# A minibinder against an actinomycete cysteine methyltransferase

The target is a cysteine methyltransferase from Actinomycetes, and the chain used here may be a single domain of it. Its binding site is built from helices and loops, and mixes arginines and acidic residues with small polar and nonpolar side chains.

Target sequence: MTGPSADVDEAVFDAVEAIPPGRVSTYGAIGRLVGVGPRRVARALSQGGAAVPWYRVVRADGTAAEPVRVRQLELLASEGVPVRGNRVDLAAVGWPDPGR

Starting binder, 93 residues: MLEKLEKIAEKALETGDYNKAINEAADLFDEEFGEEFEDEKSELTNFFQDFFAFLEYLKEKKELGISKKELKKIYKKYKKKAKKEFKRIIKKQ

Here is the predicted structure of the unmutated complex.
Amino acid sequence: MTGPSADVDEAVFDAVEAIPPGRVSTYGAIGRLVGVGPRRVARALSQGGAAVPWYRVVRADGTAAEPVRVRQLELLASEGVPVRGNRVDLAAVGWPDPGR
Amino acid sequence: MLEKLEKIAEKALETGDYNKAINEAADLFDEEFGEEFEDEKSELTNFFQDFFAFLEYLKEKKELGISKKELKKIYKKYKKKAKKEFKRIIKKQ
Repeated sequence: MTGPSADVDEAVFDAVEAIPPGRVSTYGAIGRLVGVGPRRVARALSQGGAAVPWYRVVRADGTAAEPVRVRQLELLASEGVPVRGNRVDLAAVGWPDPGR
Repeated sequence: MLEKLEKIAEKALETGDYNKAINEAADLFDEEFGEEFEDEKSELTNFFQDFFAFLEYLKEKKELGISKKELKKIYKKYKKKAKKEFKRIIKKQ
């Protein structure tokens, strides 16, 4: 049986699916919602992230992961996310924010 | 650690089983760096986020029909950059 690892993956997918279009979260922020660290979130998204809006999850400093940078930034731009160089303005579009 | 990660990725390129590679890499990371101080801004965290994103990228390309030969070319370019970055990160520690 796969056990708790599959439960964490599902929770990560659910949290990422909850990110509204045009908003962006971080691996750490998703991890805090789920109760795991940012590396565990990255693992989950690499397992099944193609089915969820994985591109709405960036590094804590607002940068896209290097290997997928071009694709991720194109997808974010298509949703109206302002991007400067390799960096998303998390203060402007970060999700969740306090009071949400 | 690099040598083991390289073997994991290269096995995935040969077999096509990227999900297995992702799990093996995660296990290796937990064994080597089970430290619970996961600073989301740490360079090691960024490196593993990039590595997982790269394996998913290869998996996606394979599913889109990109040839094994082409995937190996993509991997070789990534490997050169990743080895340099990892050595830099662990040198600082």

All structures here are computed, and every binding outcome is inferred from them rather than measured.

In the starting model, the binder's second helix lies along target R39, R43, S46 and Q47, and the following loop reaches target G28 and R32. Its third helix crosses target Y27, A42 and R59, while its fourth meets target E66 and P67. Each mutant is made from the current lead and compared with it, beginning with the starting binder.

(1) I22->L together with K81->I lowers predicted affinity. In the current lead, I22 on the second helix rests against target S46 and Q47, and K81 on the fourth forms a salt bridge with target E66. The mutant cannot be placed reliably on the target. Altered branching at position 22 or the missing charge at 81 could be responsible, but the effects cannot be separated.

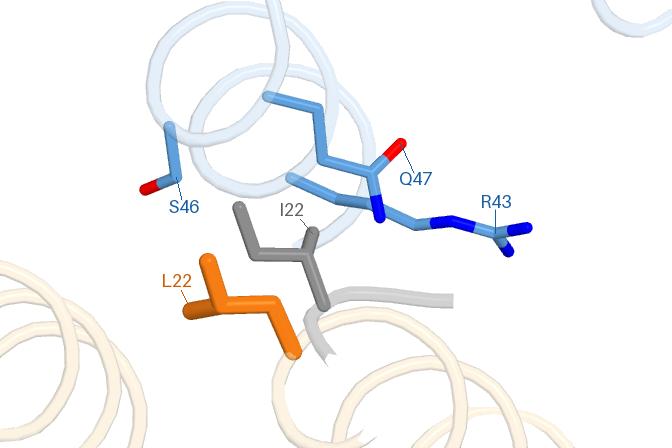
Binder I22->L beside target R43, S46 and Q47, with the old side chain in gray, the new one in orange and target residues in blue. Only one of the repeated predictions is pictured each time, with dashes for its possible hydrogen bonds; the discussion ignores those that don't recur across predictions.

(2) E40->W underperforms in silico. From the binder's loop, E40 forms a salt bridge with target R32, hydrogen-bonds to the backbone of target G28 and touches target P38 and A60. The mutant has no dependable binding geometry, but replacing an acid with a large neutral ring plausibly costs the favorable pairing with arginine.

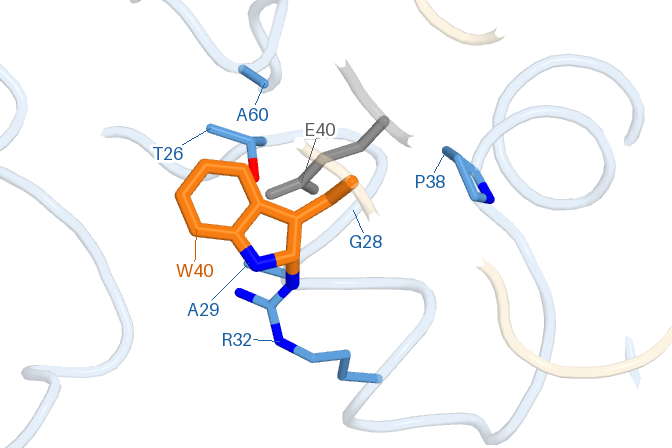
Binder E40->W with target T26, G28, A29, R32, P38 and A60.

(3) Y78->K leaves predicted binding about the same. Tyrosine on the binder's fourth helix lies against target P67, whereas lysine forms a salt bridge with target E66. The ionic contact may offset the lost ring contact, and the change is not kept.

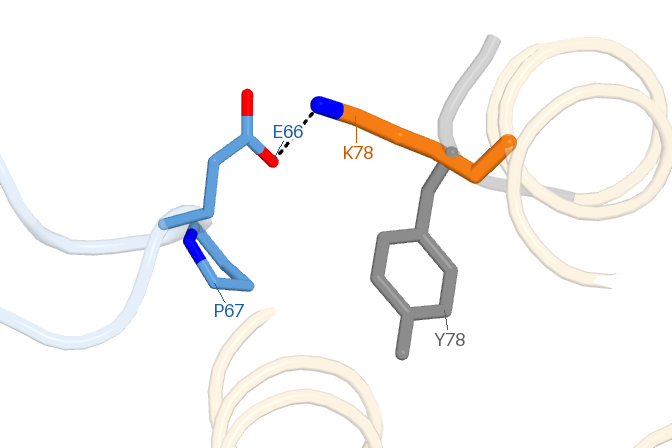
Binder Y78->K near target E66 and P67.

(4) F29->Y is expected to reduce affinity. F29, on the binder's second helix, leans on target R39. Tyrosine adds only a hydroxyl, which can be costly to bury without a partner, but the mutant's placement is too uncertain to establish that cause.

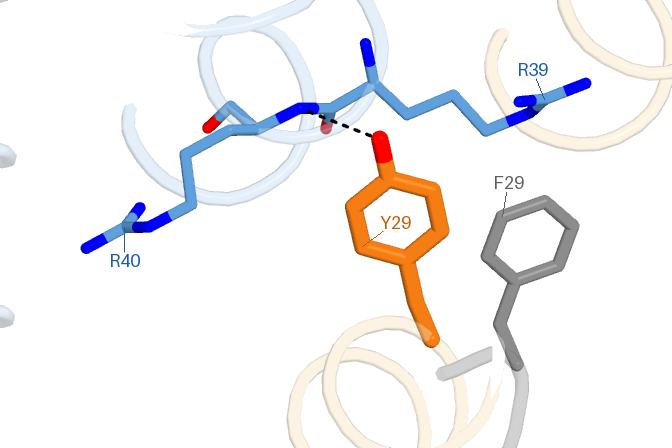
Binder F29->Y beside target R39 and R40.

(5) With Q49->M, predicted affinity is essentially unchanged. Q49, on the binder's third helix, contacts target Y27 and A42. Methionine replaces its polar amide with a flexible, nonpolar thioether. No trustworthy model of the complex emerges to explain the result, and glutamine stays.

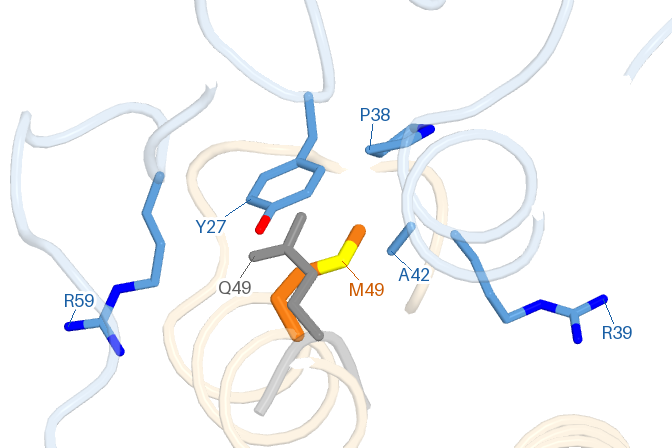
Binder Q49->M among target Y27, P38, R39, A42 and R59.

(6) S42->D performs on a par with the current lead in silico and is not adopted. Neither residue at this binder loop position makes a lasting target contact, which probably explains why the added charge matters little. Elsewhere, target P67 gains a contact with binder Y57 and loses one with binder D50.

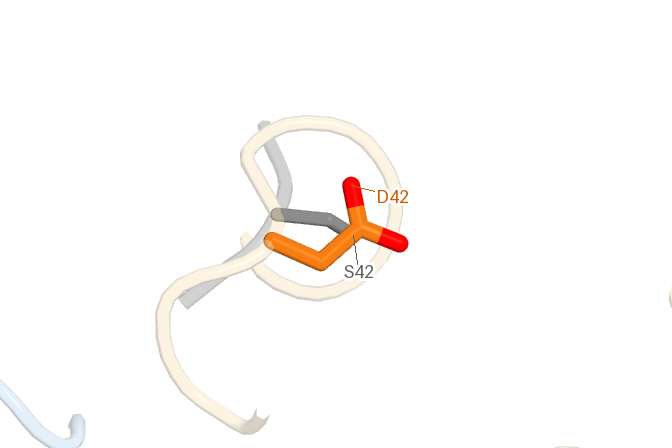
Binder S42->D, with no target residue close enough to be drawn.

(7) Combining D50->N and A53->Y gives weaker predicted binding. On the binder's third helix, D50 forms a salt bridge with target R59, hydrogen-bonds to the backbone of target E66 and touches target P67. Binder A53 only grazes target A65 and V68. The mutant's position on the target is unresolved. Lost charge or an oversized ring could each account for the outcome.

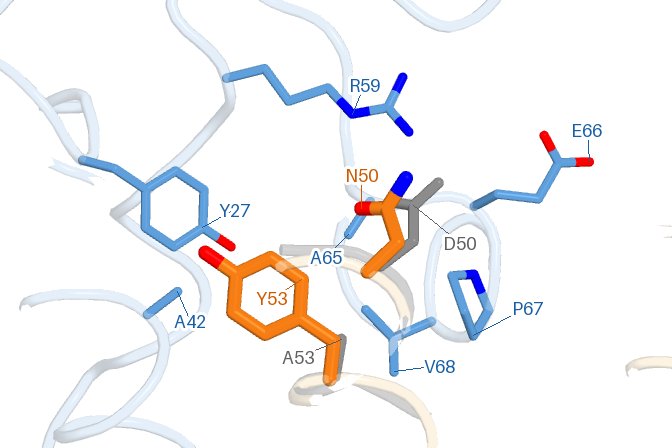
Binder D50->N and A53->Y, laid onto the current lead's pose, with target Y27, A42, R59, A65, E66, P67 and V68.

(8) F54->M has no clear effect on predicted affinity and is set aside. Both side chains reach target P67 from the binder's third helix, suggesting that either nonpolar group can cover the proline. Binder F37 also gains a contact with target R39, without evident benefit.

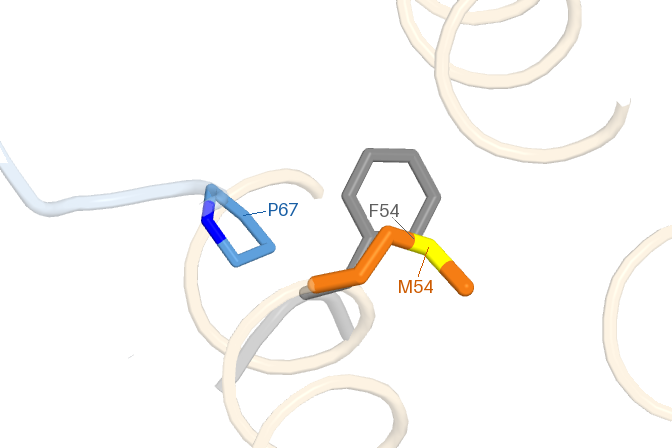
Binder F54->M next to target P67.

(9) The mutant carrying I22->H and F48->W underperforms in silico. In the current lead, I22 meets target S46 and Q47, and F48 on the third helix lies against target R39. Added polarity at 22 or extra bulk at 48 might disturb the fit, but there is no reliable complex to inspect and neither change is tested alone.

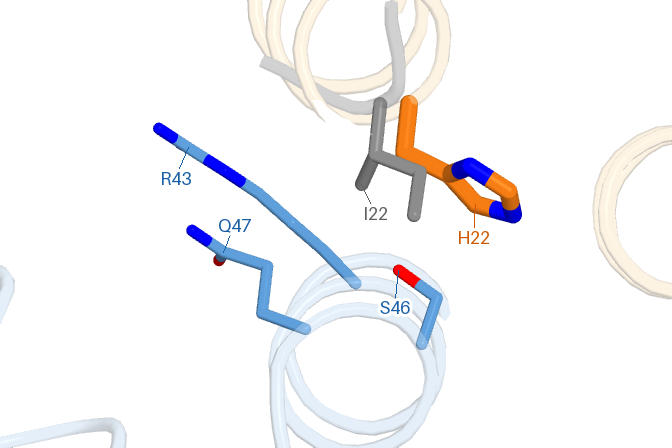
Binder I22->H beside target R43, S46 and Q47.

(10) After N23->S, predicted binding is much as before. N23, on the binder's second helix, hydrogen-bonds to target Q47. Whether the shorter serine keeps that bond is unknown, because the mutant's placement is uncertain. The starting binder remains the current lead.

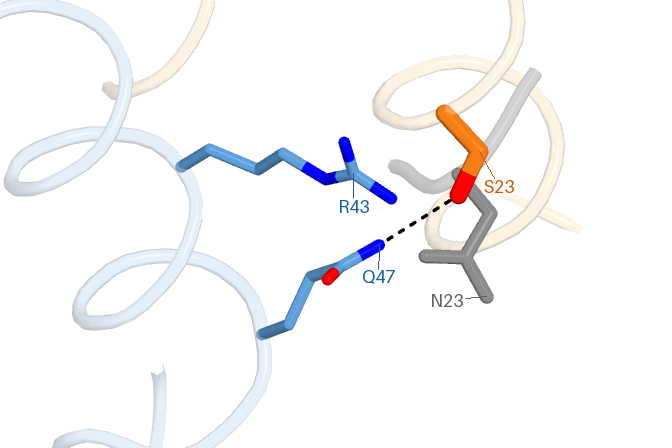
Binder N23->S near target R43 and Q47.

(11) Q49->I makes predicted affinity far higher, and this mutant becomes the current lead. Where glutamine touches target Y27 and A42, isoleucine sits against target Y27 and R59. Binder D50 gains packing against target E66, while binder F52 loses contact with target S46. A compact, branched hydrocarbon probably suits the tyrosine ring and the arginine's nonpolar stem. Since methionine brings no gain here, shape appears to matter in addition to hydrophobicity.

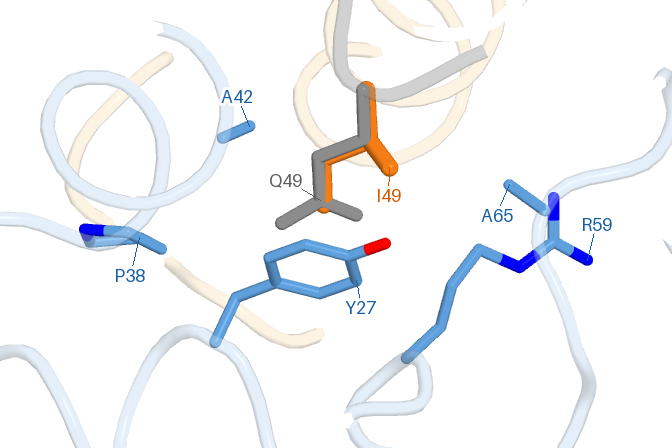
Binder Q49->I among target Y27, P38, A42, R59 and A65.

(12) E56->M is expected to enhance affinity and is carried forward with I49. Glutamate on the binder's third helix touches target S46. Methionine keeps that contact and also reaches target W54, whose aromatic ring likely suits a thioether better than a carboxylate. Binder A53 and Y57 gain contacts with target V68, and binder K59 gains a hydrogen bond to the backbone of target S46.

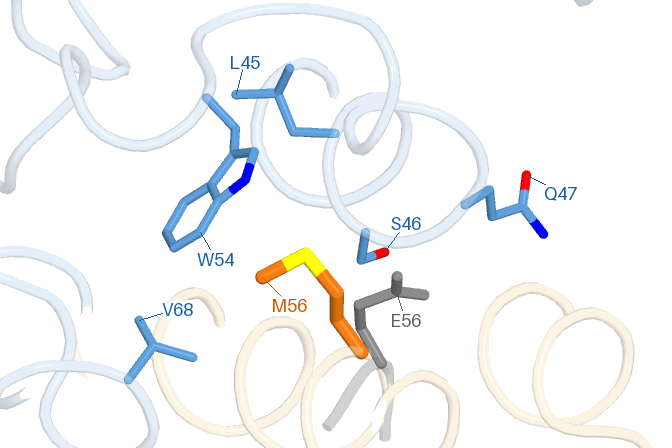
Binder E56->M with target L45, S46, Q47, W54 and V68.

(13) With D50->E, predicted binding is far weaker. Glutamate retains the salt bridge to target R59, the backbone hydrogen bond to target E66 and contact with target A65. However, it loses target P67 and brings its negative charge close to that of target E66. Binder N46 and Y78 lose contact with target R59 and P67, respectively, binder Y57 shifts from target V68 to P67, and binder N19 gains target Q47. The extra methylene seems to introduce repulsion and unsettle neighboring contacts, so aspartate stays.

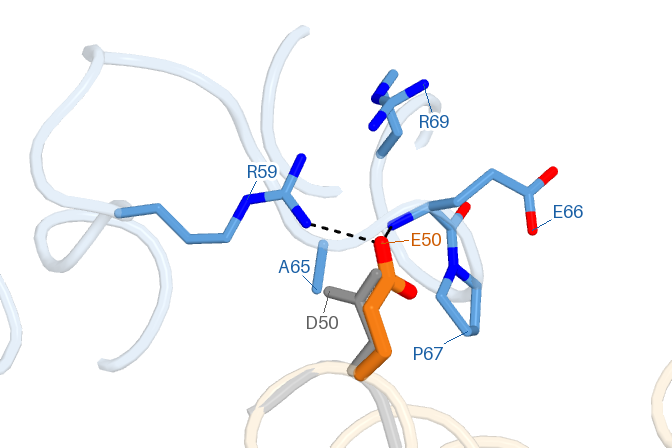
Binder D50->E with target R59, A65, E66, P67 and R69.

(14) E40->F has lower predicted affinity than the current lead. Phenylalanine in the binder's loop still touches target G28 and P38, but gives up the salt bridge with target R32, the hydrogen bond to target G28 and contact with target A60. Together with the tryptophan mutant, this suggests that aromatic bulk cannot replace the acid's interactions.

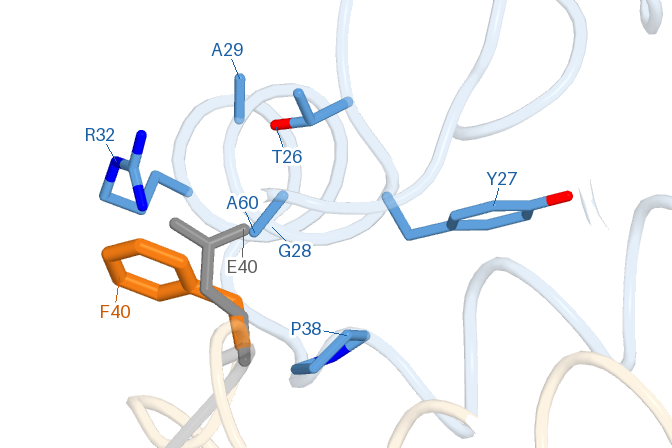
Binder E40->F with target T26, Y27, G28, A29, R32, P38 and A60.

(15) The mutant with F37->E and A53->L outperforms the current lead in silico and replaces it. In the binder's loop, F37 only brushes target R39, and E37 is similarly marginal against target P38 and R39. On the third helix, alanine touches target P67 and V68, whereas leucine spans target Y27, A42, A65 and V68. Binder F52 regains target S46, and binder M56 adds target L45 and G49. Hydrogen bonds from binder N19 and N23 to target Q47, and from binder E40 to target G28, are lost. Leucine plausibly fills a nonpolar space, but neither change is isolated, so the gain belongs to the pair.

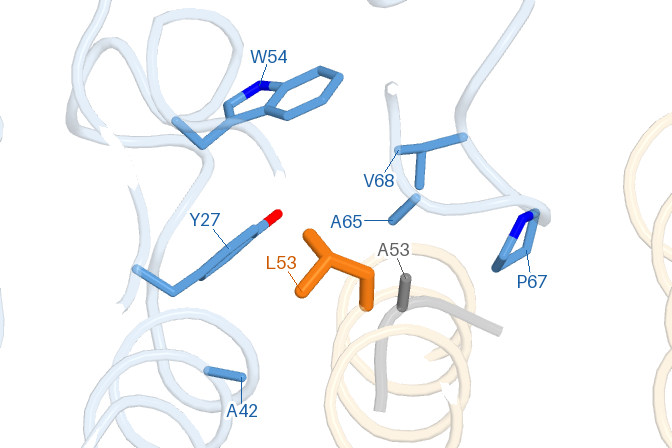
Binder A53->L among target Y27, A42, W54, A65, P67 and V68.

(16) D30->K leaves predicted affinity roughly level and is not kept. D30, on the binder's second helix, forms a salt bridge with target R39, while lysine makes no persistent target contact. That bridge apparently contributes little, as is common for ion pairs accessible to water.

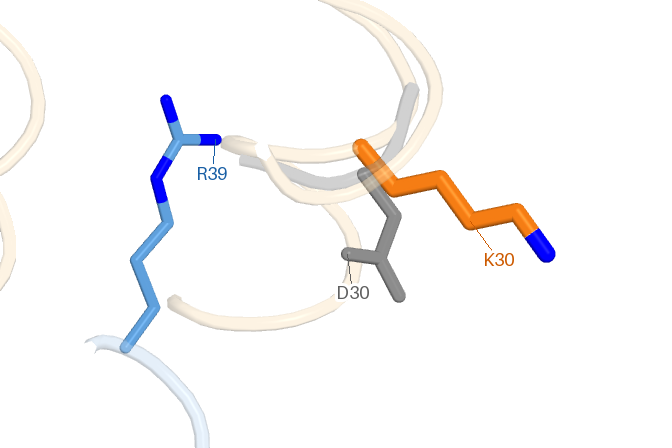
Binder D30->K beside target R39.

The best design overall is mutant 15, which carries F37->E, Q49->I, A53->L and E56->M. Its predicted binding is far stronger than that of the starting binder, and its interface is modelled with confidence.

Final binder: MLEKLEKIAEKALETGDYNKAINEAADLFDEEFGEEEEDEKSELTNFFIDFFLFLMYLKEKKELGISKKELKKIYKKYKKKAKKEFKRIIKKQ

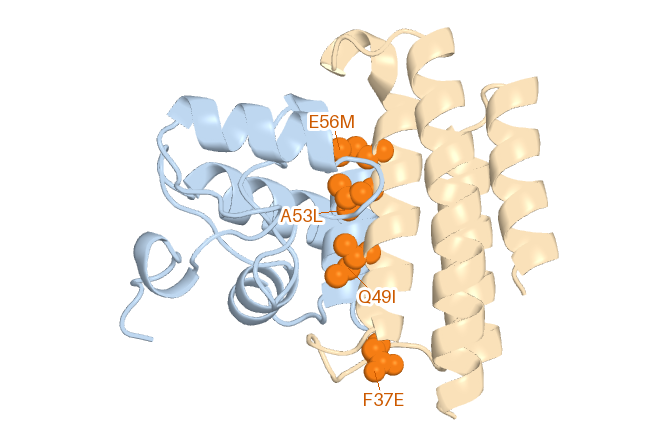
The final complex, with the target in pale blue, the binder in pale orange and side chains that differ from the start as orange spheres.

For this target, the predictions favor a third helix with medium-sized nonpolar side chains. Branched I49 lies against target Y27, A42 and R59, and flexible M56 against target L45, S46, G49 and W54. L53, supported only in combination with E37, lies between target Y27 and V68. Binder F29, F48 and F52 add aromatic cover along target R39.

The predictions also favor acids at specific places: a short aspartate at binder position 50, paired with target R59, and glutamate at 40, paired with target R32. Binder positions 23, 30, 42, 54 and 78 tolerate the changes tried. The models argue against a longer acid at 50, aromatic rings at 40 and tyrosine at 29. They also disfavor L22 with I81, H22 with W48, and N50 with Y53, although that evidence applies only to the pairs.